The target is a DUF6894 domain-containing protein from Rubellimicrobium rubrum, possibly one domain of a longer chain. The site of interest spans a helix, the loop after it, and neighbouring strands and loops, mixing hydrophobic and charged side chains.

Target sequence: MPRYFFNIEDDRHLSDQVGVVLPDLEAARVTAVATSGAIIKDHAKRFWPDPNWKMRVTDEQGSIVCDLSFTGTVGAS

The binder is a nanobody, numbered sequentially along its chain, which starts as: QVQLQESGGGLVQPGGSLRLSCAASGLTPDAPEMSWYRQAPGKERELVATTFSSGTLRQYADSVKGRFTISRDNAKNTVSLQMNSLKPEDTAVYYCNLEREDPDGLDYYWGQGTQVTVSS

The predicted pose of the binder on its target:
């Protein structure tokens, strides 16, 4: 089964070096959504100072499987 | 209230291995993000590896990529760092960290640190 790498784009310069073995591209994309949602939920208070959260998923060849972004804007009061 | 206790440090030869462990106790046994940091003499504390409550994602600094493995046991509320192929530049005090953000600011919980020395 293929291996996929899930990288959070932030200023900490970290990367996923282990990856996750999943059946196919569709499974990787579903996992990306589920995982990003859980992380965003757990860090909700951190989101608004910098309302831009991104994840990039790649395969073993480095090809992009998906890019996810979660953004927000506040209204004028 | 939240207490972190590291263990497993020591003196090891270059190319050797160590396994660090960190036990968390207190009000937040299921922290969203737990990490290992290190601080070498005369240097700033740097993030080495992090893991999330899901356990699926593990992320590492480039300097330890391929050599260190972070793992998490949510049942025991522990995080571990397996360090292989150790180099003299890995010599540092290693700190376990739990980070939480609330409306009043960031809450950071740190252990006392455990010394890792890589020397012949």
């Amino acid at each position: 089964m293929p291996r996929y790498f899930f990288n959070i784009e932030d200023d900490r310069h970290l990367s996923d070096q282990v990856g996750v073995v999943l059946p196919d591209l569709e499974a990787a994309r579903v996992t990306a959504v589920a995982t990003s949602g859980a992380i965003i939920k757990d860090h909700a208070k951190r989101f608004w100072p910098d309302p831009n959260w991104k994840m990039r998923v790649t395969d073993e060849q480095g090809s992009i499987v998906c890019d996810l972004s979660f953004t927000g804007t506040v209204g004028a009061s | 209230q939240v207490q972190l206790q590291e263990s497993g440090g020591g003196l090891v030869q270059p190319g050797g291995s160590l396994r660090l462990s960190c036990a968390a106790s207190g009000l937040t046994p299921d922290a969203p993000e737990m990490s290992w940091y290190r601080q070498a003499p005369g240097k700033e504390r740097e993030l080495v590896a992090t893991t999330f409550s899901s356990g699926t994602l593990r992320q590492y600094a480039d300097s330890v990529k391929g050599r260190f493995t972070i793992s998490r046991d949510n049942a025991k509320n522990t995080v571990s760092l397996q360090m292989n192929s150790l180099k003299p530049e890995d010599t540092a005090v290693y700190y376990c960290n739990l980070e939480r953000e609330d409306p009043d600011g960031l809450d950071y919980y740190w252990g006392q640190g455990t010394q890792v020395t890589v020397s012949s």

All structures here come from models, and every effect on binding is calculated from those modelled interfaces rather than measured. Each round is compared with the reference, the best design so far. At first that is the starting nanobody, which has no reliable placement on the target.

## Round 1: position 59

What happens with Q to D at position 59, in the binder's CDR2? The variant underperforms in silico. The replacement shortens the side chain and adds a negative charge, but neither design can be placed with confidence, so contacts cannot explain the drop.

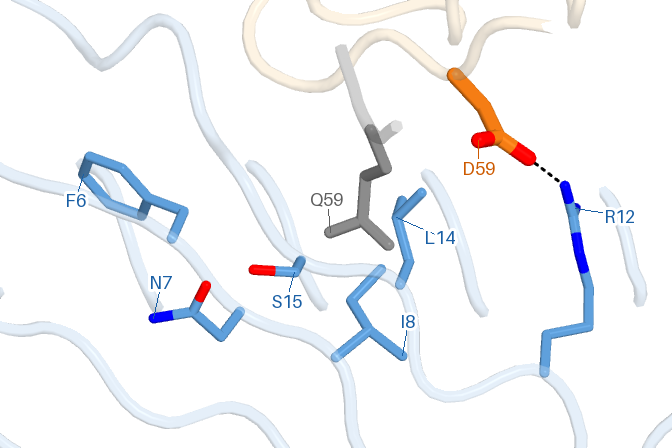
Q to D at position 59 near target F6, I8 and L14, with the old side chain gray, the new one orange and the target's residues blue. Each close-up shows one of several predicted models, with close polar atoms joined by dashes; only those that persist from model to model count as bonds in the text.

## Round 2: position 101

How about E to S at position 101, in CDR3? Predicted binding is essentially unchanged. Trading an acid for a small hydroxyl leaves the placement just as uncertain, and the starting design remains the reference.

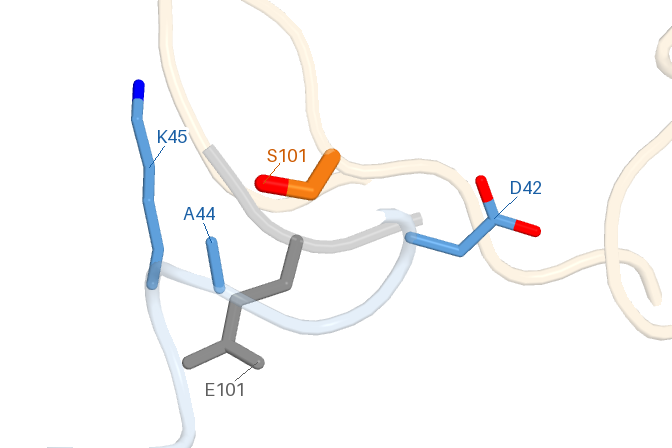
E to S at position 101 with target D42, A44 and K45, the old binder overlaid on the new pose.

## Round 3: position 106

What does L to Y at position 106, also in CDR3, do? It is predicted to boost binding, and the variant becomes the reference. A defined pose now emerges, with Y106 hydrogen bonding to the backbone of target D42 and A44 and resting against H43, K45 and R46. Tyrosine plausibly suits this end of the helix because it pairs a broad ring with a hydroxyl that can reach exposed backbone, and leucine has neither.

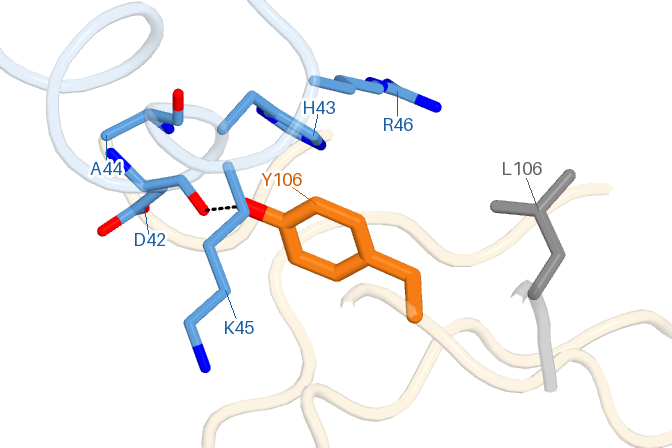
L to Y at position 106 with target D42 through R46, the old binder overlaid on the new pose.

## Round 4: position 106

And Y to W at position 106? Tryptophan underperforms tyrosine in silico. It lies against target D42, H43, K45 and R46, but the hydrogen bonds to the backbone vanish. Binder K65 and D102 also lose backbone hydrogen bonds to target Q17 and K45, respectively. A larger ring apparently cannot stand in for a well-placed hydroxyl, so Y106 stays.

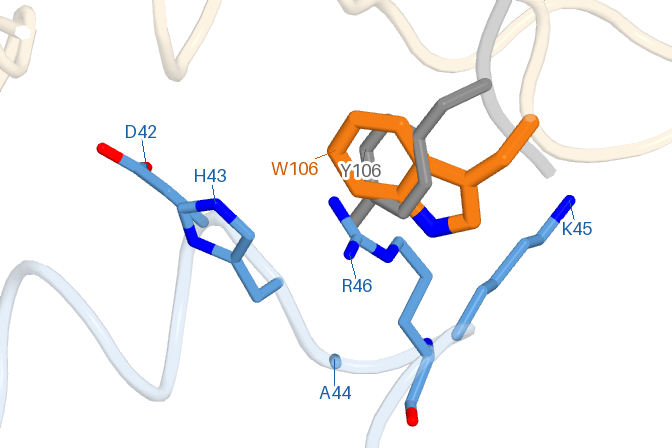
Y to W at position 106 with target D42 through R46.

## Round 5: position 105

What follows from G to T at position 105, next door in CDR3? Predicted binding diminishes sharply. G105 only grazes target K45, yet with threonine the complex loses its defined pose. The loop may need glycine's backbone freedom, or lack room for a branched side chain.

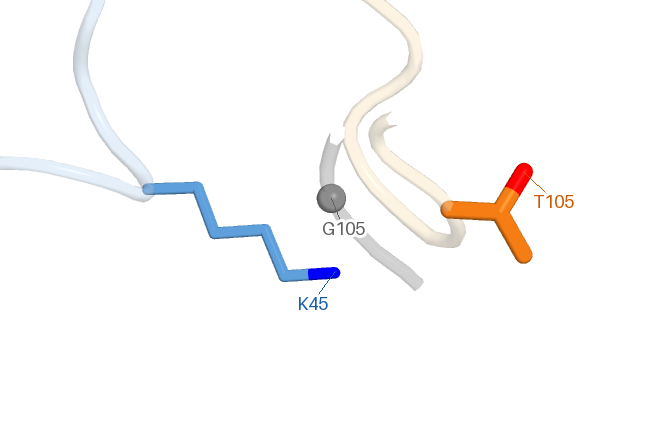
G to T at position 105 with target K45.

## Round 6: position 101

How does E to Q at position 101 fare? It underperforms the reference in silico. Binder E101 forms a salt bridge with target K45. Neutral glutamine still touches that lysine and hydrogen bonds to the backbone of A44 and K45, but the charge pair is gone. Binder S53 and Y106 also lose hydrogen bonds to D42, and E99 loses its bond to H43. Charge seems useful here once a pose exists, which may be why serine made no difference earlier.

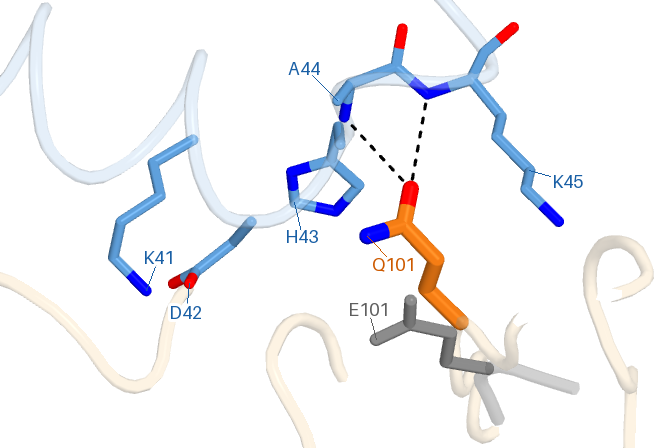
E to Q at position 101 with target K41 through K45.

## Round 7: position 54

What comes of S to W at position 54, in CDR2? The replacement is predicted to diminish binding severely. Binder S54 sits lightly over target T35, A38, I39 and D42 on the helix, and with tryptophan no dependable pose remains. The likely reason is too little room for so large a ring.

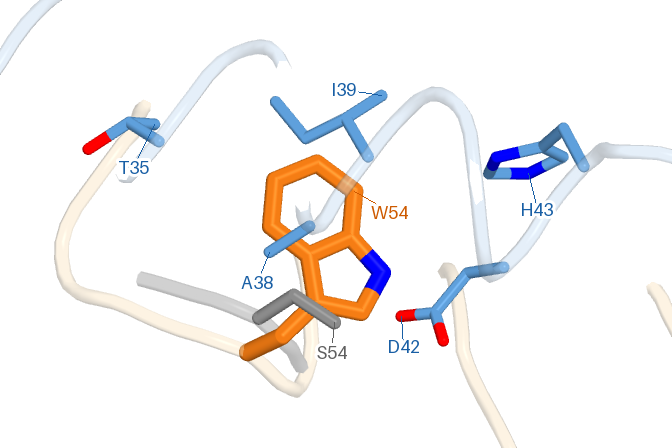
S to W at position 54 with target T35, A38, I39 and D42, the variant overlaid on the earlier design's pose.

## Round 8: position 108

What about Y to E at position 108, in CDR3? In silico, the variant underperforms. Binder Y108 hydrogen bonds to target R46, and although an acid might seem a natural partner for arginine, glutamate leaves the placement uncertain. Perhaps the ring helps support the loop. A nearby opposite charge does not guarantee a salt bridge.

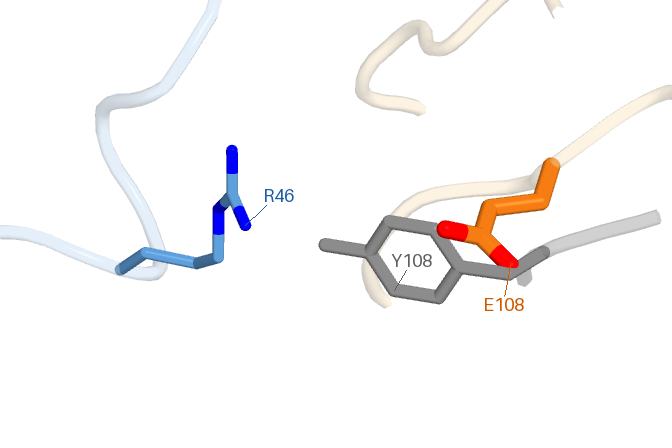
Y to E at position 108 with target R46.

## Round 9: position 55

Where does G to V at position 55, in CDR2, lead? This design outperforms the reference in silico and takes its place. Glycine makes no lasting contact, whereas V55 nestles against target T35 and I39, probably covering a nonpolar patch of the helix. Binder L57 shifts from T35 to D16, and the gain comes despite binder S53 losing its hydrogen bond to D42 and Y60 leaving V18.

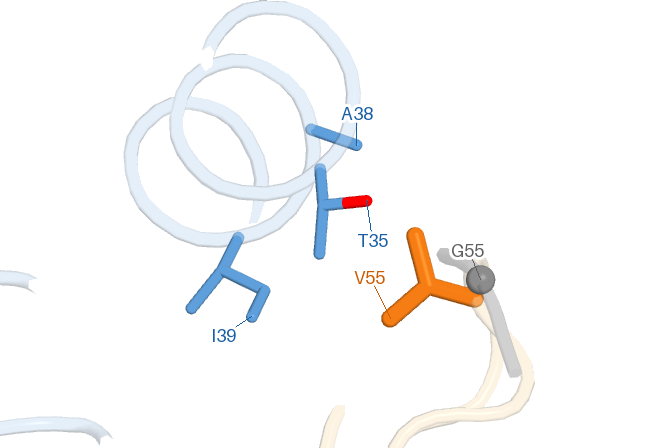
G to V at position 55 with target T35, A38 and I39.

## Round 10: position 52

What is the effect of F to M at position 52, in CDR2? Predicted binding falls steeply. Binder F52 fits against target I8, I39 and H43, bridging a strand and the helix. Methionine keeps the isoleucines but misses H43, and binder L57 loses touch with D16. Hydrophobicity alone seems insufficient, and the flat, rigid ring probably matters.

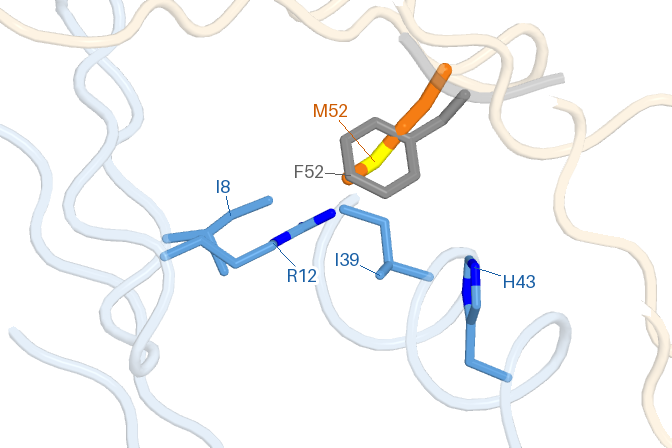
F to M at position 52 with target I8, R12, I39 and H43.

## Round 11: position 52

And F to P at position 52? Proline underperforms phenylalanine in silico. It makes no sustained contact with the target, and binder Q59 loses its hydrogen bonds to the backbone of F6 and I8. New bonds from binder Y106 to the K45 backbone and from Y108 to R46 do not compensate. The contacts leave unexplained why proline costs less than methionine, but both results favor keeping F52.

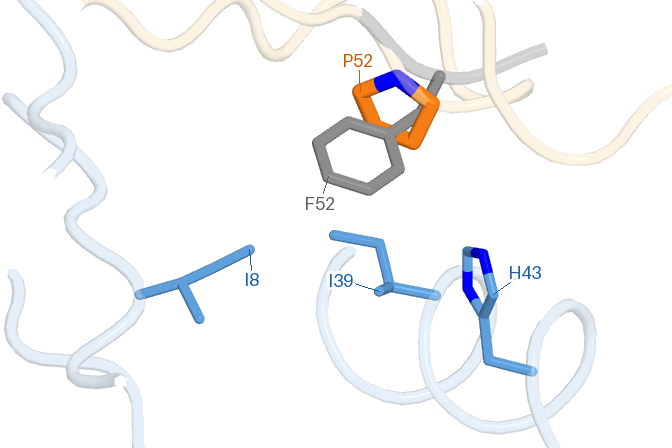
F to P at position 52 with target I8, I39 and H43.

## Round 12: positions 101 and 102

What do E to D at position 101 and D to N at position 102 do together? The pair is predicted to boost binding, and both replacements enter the reference. In the outgoing reference, binder E101 touches target K45 and hydrogen bonds to its backbone, while the shorter D101 forms a salt bridge with it. N102 keeps the backbone hydrogen bond that D102 made to K45. Binder Y106 gains a bond to that lysine's backbone, and P103 loses its own bond to K45. Better charge pairing is a plausible cause, but neither replacement can be credited alone.

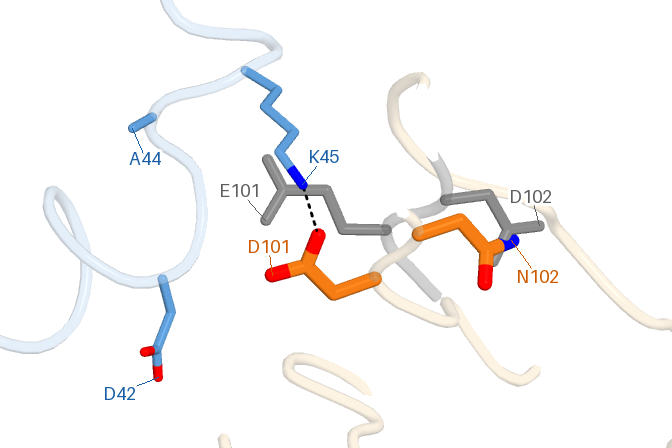
E to D at position 101 and D to N at position 102 with target D42, A44 and K45.

## Round 13: position 58

How does the design respond to R to G at position 58, in CDR2? It outperforms the reference in silico, so G58 is carried forward. Both residues only brush target S15 and D16. Nearby, binder Y60 regains contact with V18, while Q59 loses contact with S15. Glycine may let this stretch settle differently, though the contacts at position 58 itself offer no explanation.

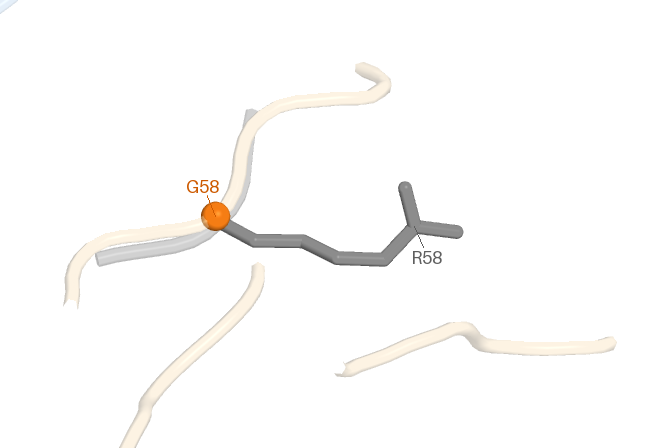
R to G at position 58, with no target residue close enough to be drawn.

## Round 14: position 103

What of P to A at position 103, in CDR3? The variant holds level in silico, and the reference keeps its proline. Either residue merely skims target K45, and a backbone hydrogen bond gained between binder K65 and target Q17 brings no clear benefit. The proline ring appears dispensable.

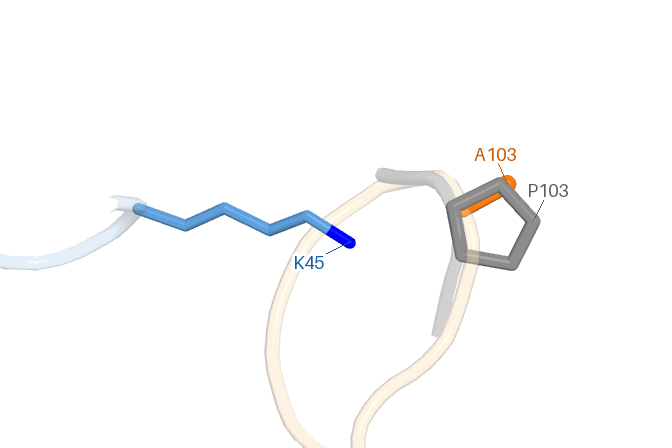
P to A at position 103 with target K45.

## Round 15: position 54

What happens with S to V at position 54? Binding is predicted to diminish greatly. Binder S54 now hydrogen bonds to target D42, whereas valine can only press against A38 and D42. Binder Y106 loses its bond to the D42 backbone and its contact with H43, and new backbone bonds from Y60 and K65 to target Q17 do not make up the loss. A nonpolar branch probably sits poorly beside this acid.

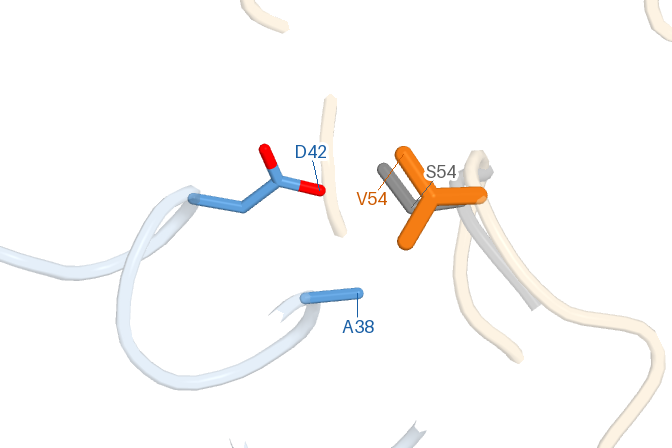
S to V at position 54 with target A38 and D42.

## Round 16: position 32

How does P to G at position 32, in CDR1, turn out? Glycine underperforms in silico. Binder P32 rests on target D42, while G32 makes only glancing contact with D42 and H43. Although binder E99 gains contact with R46, D101 loses its salt bridge to K45, and Y106 loses its hold on H43 and the D42 backbone. Proline may supply both surface and a stiffness that steadies neighbouring CDR3.

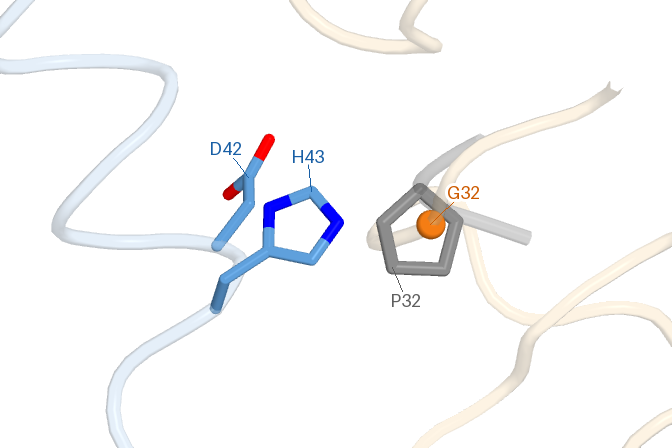
P to G at position 32 with target D42 and H43.

## Round 17: position 59

What does Q to I at position 59 bring? The variant underperforms by a wide margin in silico. Binder Q59 hydrogen bonds to the backbone of target F6 and I8 and lies against I8 and L14. Isoleucine touches L14 and S15 but cannot make those bonds, and a new contact between binder E33 and target H43 is no remedy. This strand seems to need a long, neutral amide, which would also fit the earlier result with aspartate.

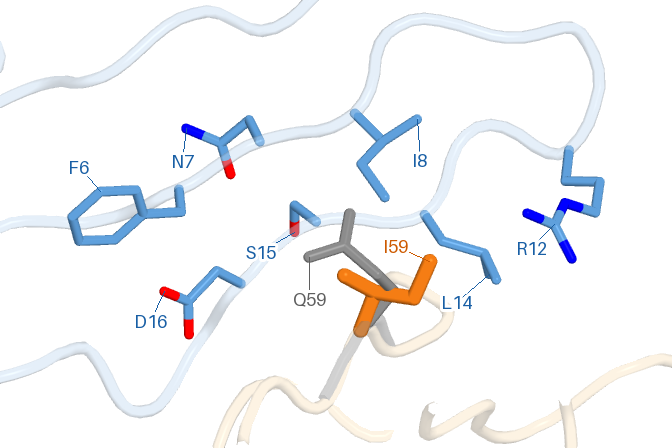
Q to I at position 59 with target F6, I8, L14 and S15.

## Round 18: position 54

What about S to Q at position 54? Predicted binding drops heavily. Glutamine is polar, yet it leans on target D42 without reproducing serine's hydrogen bond. Binder S53 picks up a bond to D42 and K65 a backbone bond to Q17, without rescuing the design. Taken with tryptophan and valine, this suggests that the position needs both small size and a hydroxyl.

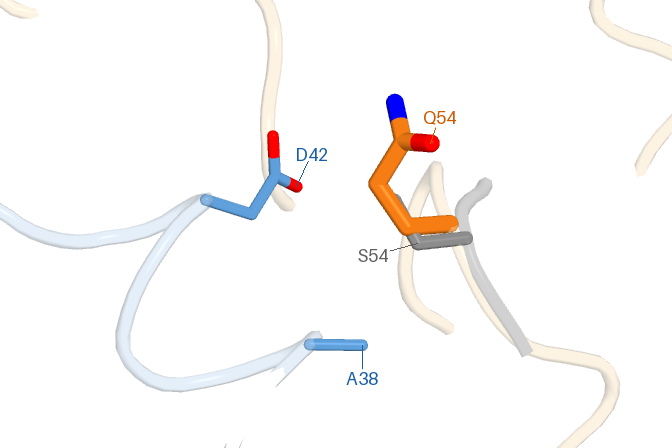
S to Q at position 54 with target A38 and D42.

## Round 19: positions 59 and 106

What results from Q to W at position 59 combined with Y to H at position 106? Together they are predicted to diminish binding sharply. Binder W59 spreads over target I8, L14, S15 and D16 and keeps the hydrogen bond to the F6 backbone, but not the one to I8. H106 retains only contact with R46, giving up tyrosine's bonds to the backbone of D42, A44 and K45.

Elsewhere, binder T50, L57 and Y60 gain contacts with target L14, V20 and Q17, respectively, while Y60 leaves V18 and the salt bridge from D101 to K45 breaks. Lost polar anchors probably outweigh the added contact, though the cost cannot be divided between the replacements.

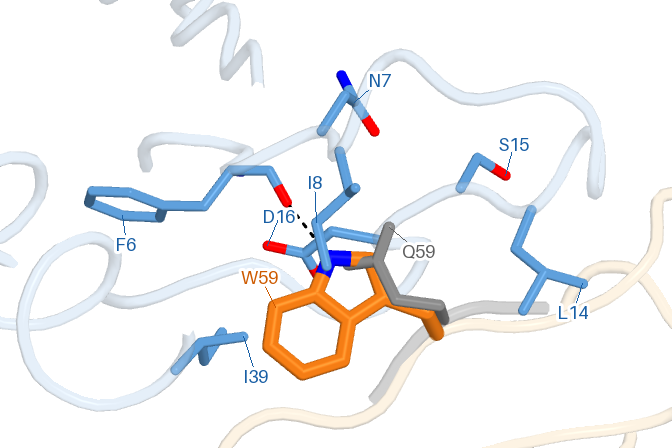
Q to W at position 59 with target F6, I8, L14, S15 and D16.

## What the target asks of a binder

The best design is the reference from round 13, which carries V55, G58, D101, N102 and Y106. It far outperforms the start in silico and has a confidently modelled interface.

Its sequence is: QVQLQESGGGLVQPGGSLRLSCAASGLTPDAPEMSWYRQAPGKERELVATTFSSVTLGQYADSVKGRFTISRDNAKNTVSLQMNSLKPEDTAVYYCNLERDNPDGYDYYWGQGTQVTVSS

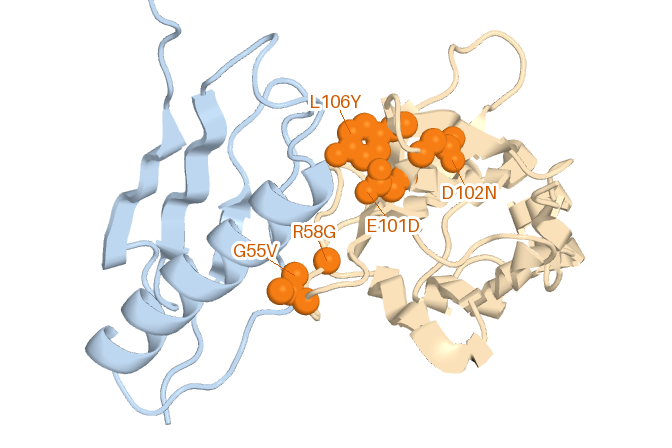
The whole final complex, with the target pale blue, the binder pale orange and the side chains that differ from the start as orange spheres.

Along the target's helix, the predictions favor an aromatic ring at binder position 52 against I8, I39 and H43, a compact hydrophobe at 55 against T35 and I39, and a small hydroxyl at 54 and proline at 32 beside D42. Where the helix ends, they favor tyrosine at 106 to bond with exposed backbone, and an acid at 101 facing K45, best seen as D101 alongside N102. On the strand, they favor glutamine at 59 to bond with the backbone of F6 and I8.

Other modelled contacts were never varied directly. Binder E33 forms salt bridges with target R12 and R46, E99 forms one with R46, and both hydrogen bond to H43. Binder L47 covers R12 and L14, L57 meets D16, and Y60 touches V18 while pairing backbone to backbone with S15.

The predictions also favor glycine at 58 and 105 and tyrosine at 108, while 103 tolerates alanine. They argue against enlarging position 54, removing the ring at 52, neutralizing 101 in the docked complex, or trading the backbone hydrogen bonds of Q59 and Y106 for hydrophobic bulk.